# Reshaping a nanobody against a bacterial DUF1659 protein

The starting design is a 120-residue nanobody that sits against a bacterial DUF1659 domain-containing protein, covering a helix and the neighbouring strand and loop.

Target sequence: MALQSLPYNSRLILRVQIGVQSGNPVLRNRSFNNVKPNAPDEAVYVVAQTLGNLQKYPVVKVVRTNDEELVEV

Starting nanobody: EVQLLESGGGLVQPGGSLRLSCAASGFTFEDASMSWVRQAPGKGPEWVSAIYDVVRATDYADSVKGRFTISRDNSKNTLYLQMNSLRAEDTAVYYCAKLDVRKGPPFDYRGQGTLVTVSS

This is the structural model for those sequences.
């Protein structure tokens, strides 16, 4: 059996700090479910940082999830 | 070289609408993330909106959210900003910018701008 793995879709979860309450960070997640699957991680990371920067929120975490389609050849 | 040409500004009454255009050349437009920035008289630049290629999404400053819509037409290499429910505080020169993934916020590649005046 010969299988091929094809990029199918990617998702980005962006966690930002929107404030502080009682000495603890207040965090918000933003989800982007239609990320170009062939985009390199560096490009995704820079966009995540820009999204936080333009809204004036520090970025705490950047998570990428990649889906692949498995097809028999 | 990157070239950006804004148009569509003018004088409009409060509550009115305008659509700005930005003609782009010198780069692969469909692969670029793009932004609108405005500068009111005597003020520093203010980010308005962005459209991101990599994540295929748009974002807006809180001051314009719900009133302005960024869009693009890749077949015409043109970026748009539809501005509705205009207010006096929206008076500014509006610039489009190419977002550079490696340089951060995009103030380096603006054209001459287009003036929007919102006044009675």
């Amino acid at each position: 059996m010969a299988l091929q793995s094809l990029p199918y879709n990617s998702r980005l979860i962006l966690r930002v700090q929107i404030g502080v309450q009682s000495g603890n960070p207040v965090l918000r997640n933003r989800s982007f479910n239609n990320v170009k699957p062939n985009a390199p991680d560096e490009a995704v990371y820079v966009v995540a940082q820009t999204l936080g920067n333009l809204q004036k929120y520090p970025v705490v975490k950047v998570v990428r999830t990649n889906d692949e389609e498995l097809v028999e050849v | 070289e990157v070239q950006l040409l804004e148009s569509g500004g003018g004088l409009v009454q409060p509550g009115g609408s305008l659509r700005l255009s930005c003609a782009a050349s010198g780069f692969t437009f469909e692969d670029a993330s793009m932004s609108w920035v405005r500068q009111a008289p005597g003020k520093g630049p203010e980010w308005v909106s962005a459209i991101y290629d990599v994540v295929r999404a748009t974002d807006y400053a809180d001051s314009v959210k719900g009133r302005f819509t960024i869009s693009r037409d890749n077949s015409k290499n043109t970026l748009y900003l539809q501005m509705n429910s205009l207010r006096a505080e929206d008076t500014a020169v509006y610039y489009c910018a190419k977002l550079d993934v490696r340089k951060g916020p995009p103030f380096d590649y603006r054209g001459q701008g287009t003036l929007v005046t919102v006044s009675s």

Residues are numbered sequentially along each chain, not by an antibody scheme. Most contacts come from the nanobody's second binding loop, CDR2. Its Y52, V54, V55 and A57 cover a largely hydrophobic patch around target F32, V35, V47 and L51. At the rim, binder D53 and D59 form salt bridges with target K36 and R30 respectively, while binder R56 hydrogen-bonds to target N34. Framework residues W47 and Y60 rest against the target helix, as do V101 and P105 of the third loop, CDR3.

All structures and outcomes here are model predictions, and none has been tested by experiment. Each variant is built on and compared with the template, meaning the best design so far.

## 1. What does proline do at position 56?

With R56P in CDR2, the modelled interface deteriorates. Arginine lies along target N34 and K36 and hydrogen-bonds to both the backbone and side chain of N34. Proline still touches N34 but loses those bonds and the K36 contact, while binder V54 trades target V47 for A39. Proline cannot donate a hydrogen bond and restricts the backbone, and either property could contribute. R56 stays.

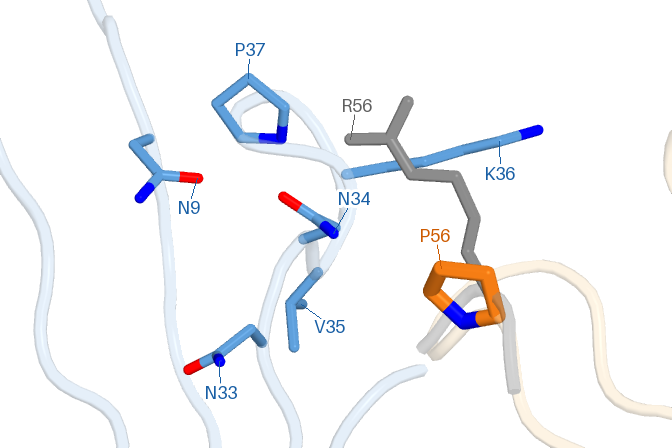
R56P is shown near target N34 and K36, with the old side chain in gray, the new one in orange and target residues in blue. Only one of the repeated predictions is pictured each time, with dashes for its possible hydrogen bonds; the text counts only contacts that most of the models share.

## 2. How does isoleucine fare at position 57?

A57I, also in CDR2, is predicted to be tolerated, with no clear gain. Alanine meets only target F32, whereas isoleucine also reaches V35 and L51. Meanwhile, the backbone hydrogen bond to target K36 passes from binder V54 to V55, and V54 loses target V44 and V47. The gains and losses may cancel, and the template is unchanged.

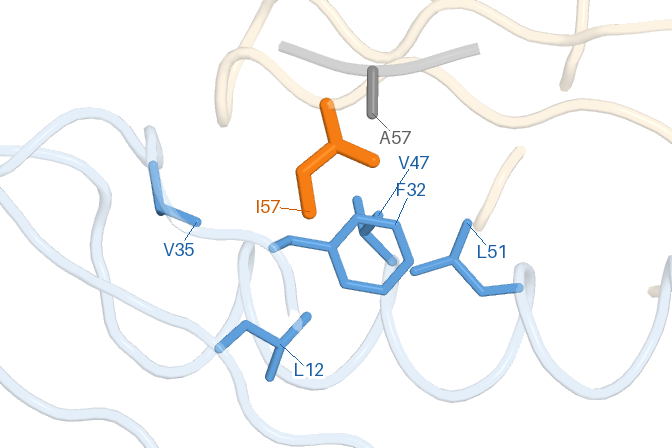
A57I appears with target F32, V35 and L51.

## 3. What if position 56 is glutamine?

R56Q comes out far behind in the prediction. The model cannot place this variant on the target with confidence, so there are no reliable new contacts to compare. Glutamine can hydrogen-bond, but it is shorter than arginine and uncharged, and may be unable to reproduce arginine's fit along target N34 and K36. The replacement is dropped.

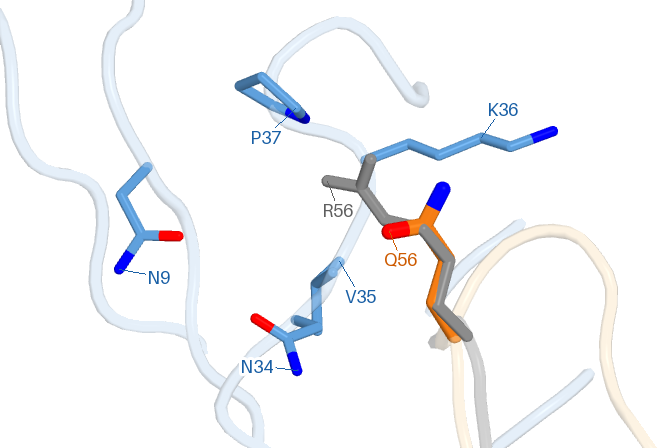
R56Q is drawn beside target N34, V35 and K36.

## 4. What happens with methionine at 52 and histidine at 102?

Y52M+R102H finishes about level with the template in silico. In CDR2, methionine keeps tyrosine's contacts with target T50 and L51 but loses V47. In CDR3, arginine only grazes target V46, and histidine finds no lasting partner. An aromatic ring at 52 seems dispensable here, although the replacements could be offsetting each other. Neither is kept.

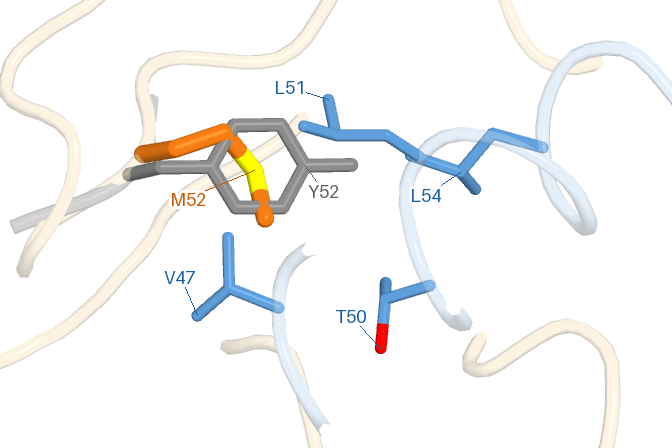
Y52M is shown with target V47, T50, L51 and L54.

## 5. How do phenylalanine at 52 and valine at 53 perform?

The CDR2 pair Y52F+D53V outperforms the starting design in silico and becomes the template. Phenylalanine lacks tyrosine's hydroxyl but covers the same target residues, V47, T50 and L51. Valine gives up aspartate's salt bridge and merely brushes target K36. Binder V54 also loses target V47, V55 loses F32, and R56 loses its bond to the N34 side chain while keeping the one to its backbone.

These losses do not explain the gain. Less polar side chains may be cheaper to strip of water at a hydrophobic patch, but this variant alone cannot credit either replacement.

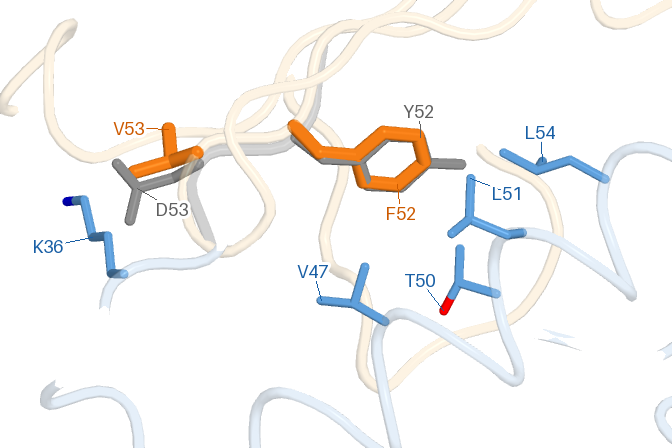
Y52F+D53V appears alongside target K36, V47, T50 and L51.

## 6. What does an extra carbon do at position 55?

V55I is predicted to be advantageous and is carried forward. Valine at this CDR2 position touches target V35 and V47, and isoleucine keeps both while regaining F32. Elsewhere, binder F107 meets target L54, and binder D59 loses its hydrogen bond to target Q55. The likely benefit is that isoleucine fills the hydrophobic patch more fully while retaining valine's branching next to the backbone.

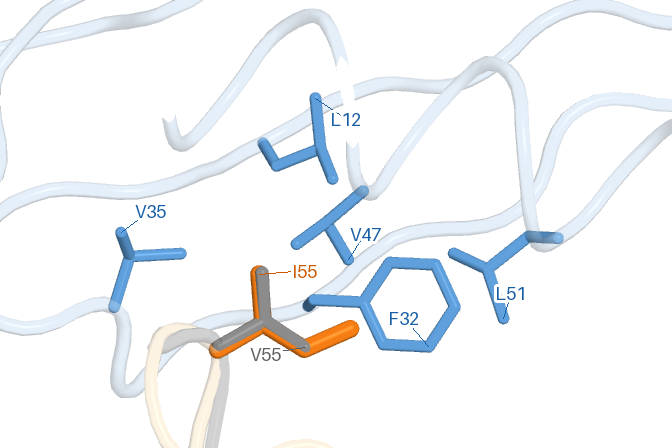
V55I is shown among target F32, V35 and V47.

## 7. What follows from glycine at 56 and isoleucine at 101?

The modelled interface deteriorates sharply with R56G+V101I, and the template stands. Glycine hardly reaches target N34, losing arginine's bond to that residue's backbone and its contact with K36. In CDR3, residue 101 switches from target V46 to A43. Given the earlier variants, losing arginine is the likelier cause, though V101I may contribute.

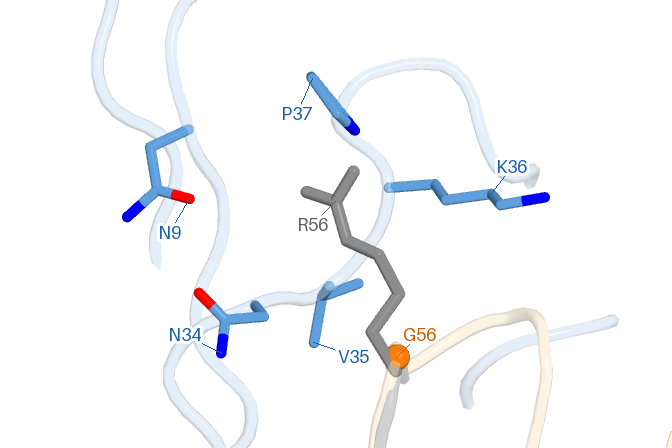
R56G is drawn near target N34 and K36.

## 8. How does isoleucine at 57 fare in the current template?

This time A57I underperforms by a wide margin in silico and is discarded. Isoleucine keeps alanine's contact with target F32 and adds L51, so the contacts offer no obvious reason. Since variant 2, however, the template has acquired Y52F+D53V+V55I. Binder I55 now also leans on F32, and the altered loop may have less room to adjust. A replacement tolerated in one background need not be tolerated in another.

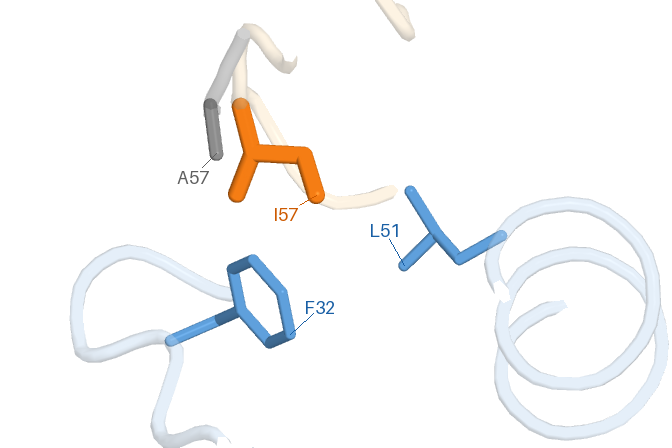
A57I appears next to target F32 and L51.

## 9. What about aspartate at 56 with threonine at 59?

R56D+D59T, both in CDR2, is predicted to be severely damaging. Aspartate touches and hydrogen-bonds to target N34, but lacks arginine's bond to the N34 backbone and its reach to K36. Threonine stays against target L51 but cannot replace the salt bridge with R30. Binder I55 gains target L12. Either set of losses could account for the result, and neither replacement is kept.

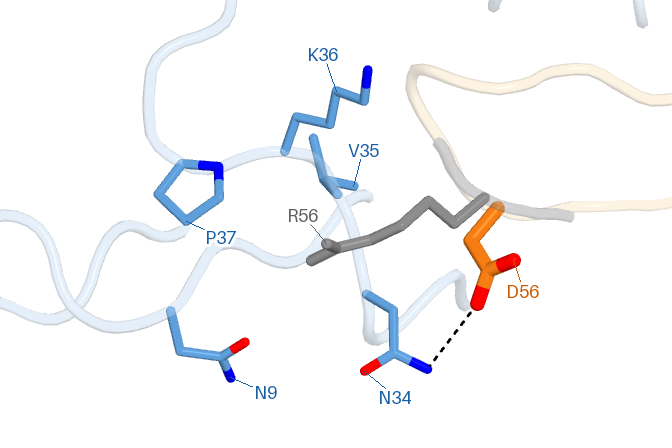
R56D is shown beside target N34, V35 and K36.

## 10. What do tryptophan at 54 and leucine at 57 change?

V54W+A57L comes out behind in the prediction and is set aside. Tryptophan keeps the backbone hydrogen bond with target K36 but touches A39 and A43 instead of V44. Leucine adds target L51 to the existing F32 contact.

The whole nanobody also shifts. Framework E46 forms a salt bridge with target K56 and framework W47 gains target T50 and N53, while binder R56 lets go of N34 and K36. The added bulk in CDR2 plausibly pushes that arginine out of place.

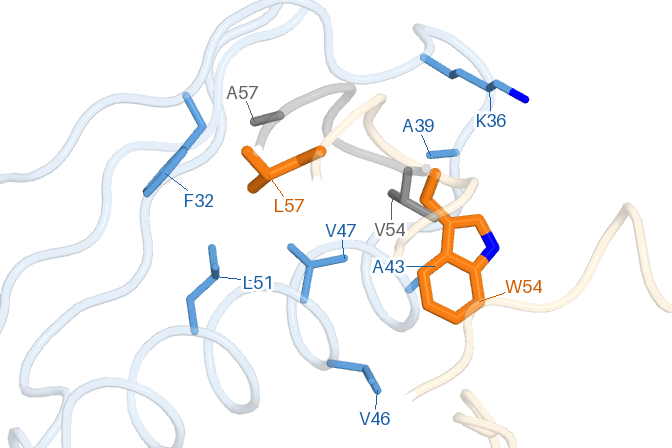
V54W+A57L is drawn with target F32, K36, A39, A43 and L51.

## 11. What happens when position 104 gains a side chain?

The modelled interface improves with G104L, which joins the template. This CDR3 glycine has no consistent contact with the target, and leucine only skims N53 on the target helix. So light a touch hardly explains the gain. Replacing a flexible glycine may instead steady the loop.

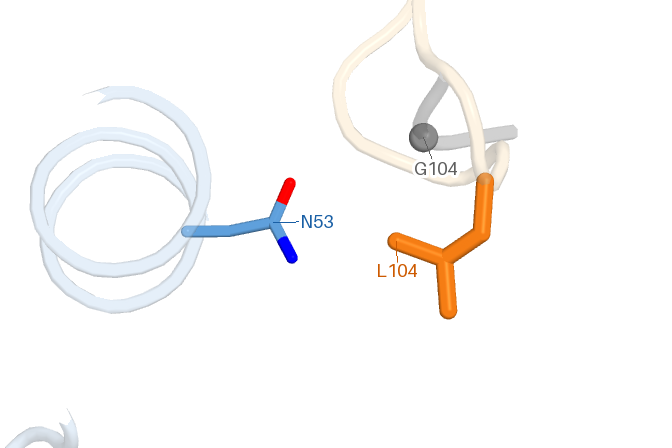
G104L is shown near target N53.

## 12. How does an aromatic ring fare at position 56?

R56Y falls far behind the template in the prediction, so arginine remains. Tyrosine still lies against target N34 and K36, and binder D59 even regains its hydrogen bond to target Q55. What disappears is arginine's bond to the N34 backbone, along with its positive charge. This suggests that covering the same surface is not enough.

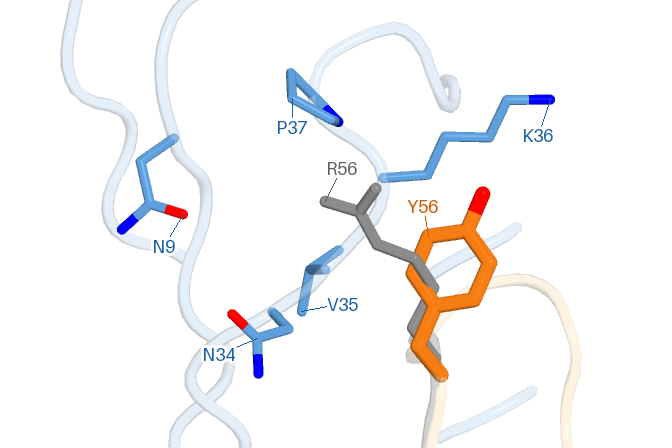
R56Y appears alongside target N34 and K36.

## 13. What comes of valine at 56 and histidine at 106?

R56V+P106H underperforms badly in silico and is dropped. Valine touches target N34 and bonds to it backbone to backbone, but loses K36 and the bond made by arginine's side chain. In CDR3, proline's faint contacts with target T50 and L54 vanish with histidine, while binder I55 picks up target L12. The outcome fits a need for arginine at 56, although losing proline's rigidity could also matter.

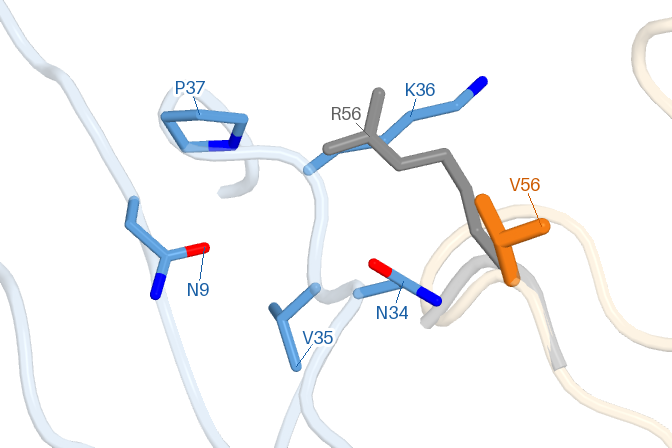
R56V is drawn next to target N34, V35 and K36.

## 14. Does the hydroxyl at position 52 matter?

F52Y leaves the prediction essentially unchanged, and the template keeps phenylalanine. Both rings cover target V47, T50 and L51, and with tyrosine, binder I55 also reaches L51. This points to D53V as the likelier source of the gain in variant 5, though the background has changed since then.

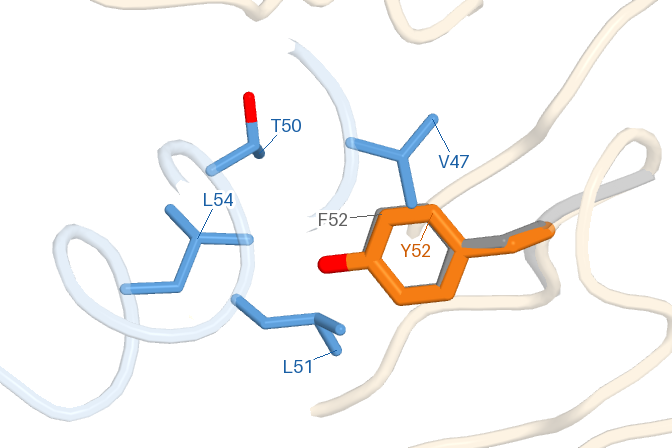
F52Y is shown with target V47, T50, L51 and L54.

## 15. How does methionine compare with isoleucine at 55?

I55M is predicted to be highly damaging, so isoleucine stays. Methionine keeps the contacts with target F32, V35 and V47 and extends to L12, so no lost contact explains the result. Shape may be the reason: a long, flexible side chain is costlier to hold still and may fit less snugly than a compact, branched one.

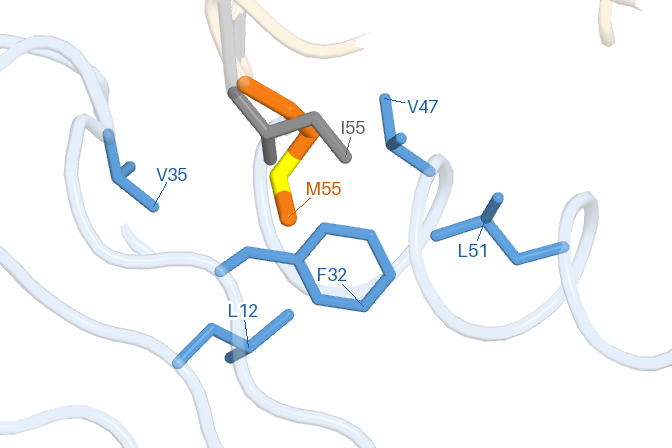
I55M appears among target L12, F32, V35 and V47.

## 16. What do phenylalanine at 55 and histidine at 104 do together?

With I55F+L104H, the modelled interface deteriorates greatly, and neither replacement is kept. Phenylalanine adds target L12 and L51 to isoleucine's contacts, and histidine turns leucine's light touch on target N53 into a hydrogen bond. Binder R56, however, loses its bond to the target's N34 backbone. An oversized residue at 55 may disturb its neighbour, but the effect of L104H cannot be separated out.

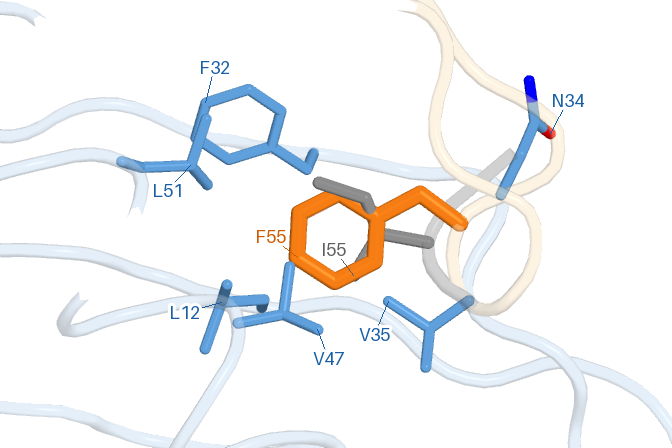
I55F is drawn with target L12, F32, N34, V35, V47 and L51.

## What does this target want from a binder?

The best design overall is variant 11, which carries Y52F+D53V+V55I+G104L. It comes out far ahead of the starting nanobody in the prediction, and its interface is modelled with confidence.

Final sequence: EVQLLESGGGLVQPGGSLRLSCAASGFTFEDASMSWVRQAPGKGPEWVSAIFVVIRATDYADSVKGRFTISRDNSKNTLYLQMNSLRAEDTAVYYCAKLDVRKLPPFDYRGQGTLVTVSS

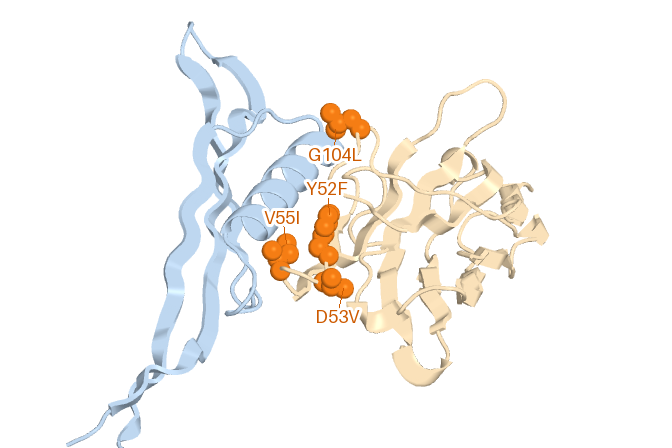
The final complex is shown with the target in pale blue, the binder in pale orange and the side chains that differ from the start as orange spheres.

The predictions favor a closely fitted hydrophobic CDR2 over target F32, V35, V47 and L51. Isoleucine does best among the residues tried at binder position 55, either phenylalanine or tyrosine serves at 52, and small alanine is the safest choice at 57. Beside this patch they favor arginine at 56, bonding to the backbone of target N34 and lying along K36. Every variant that replaces it falls behind.

The final model also retains binder V54 with its backbone bond to target K36, and binder D59 with its salt bridge to target R30. Binder W47, Y60, V101 and F107 line the target helix. None of these positions is varied alone, so their preferences are less certain. Valine at 53 and leucine at 104 appear favorable despite little direct contact, and the original salt bridge at 53 looks dispensable.

The predictions argue against longer or bulkier side chains at 55, against enlarging 57 in the final loop, and against enlarging 54 and 57 together. Such variants touch more of the target yet fare worse, suggesting that this site rewards fit more than reach.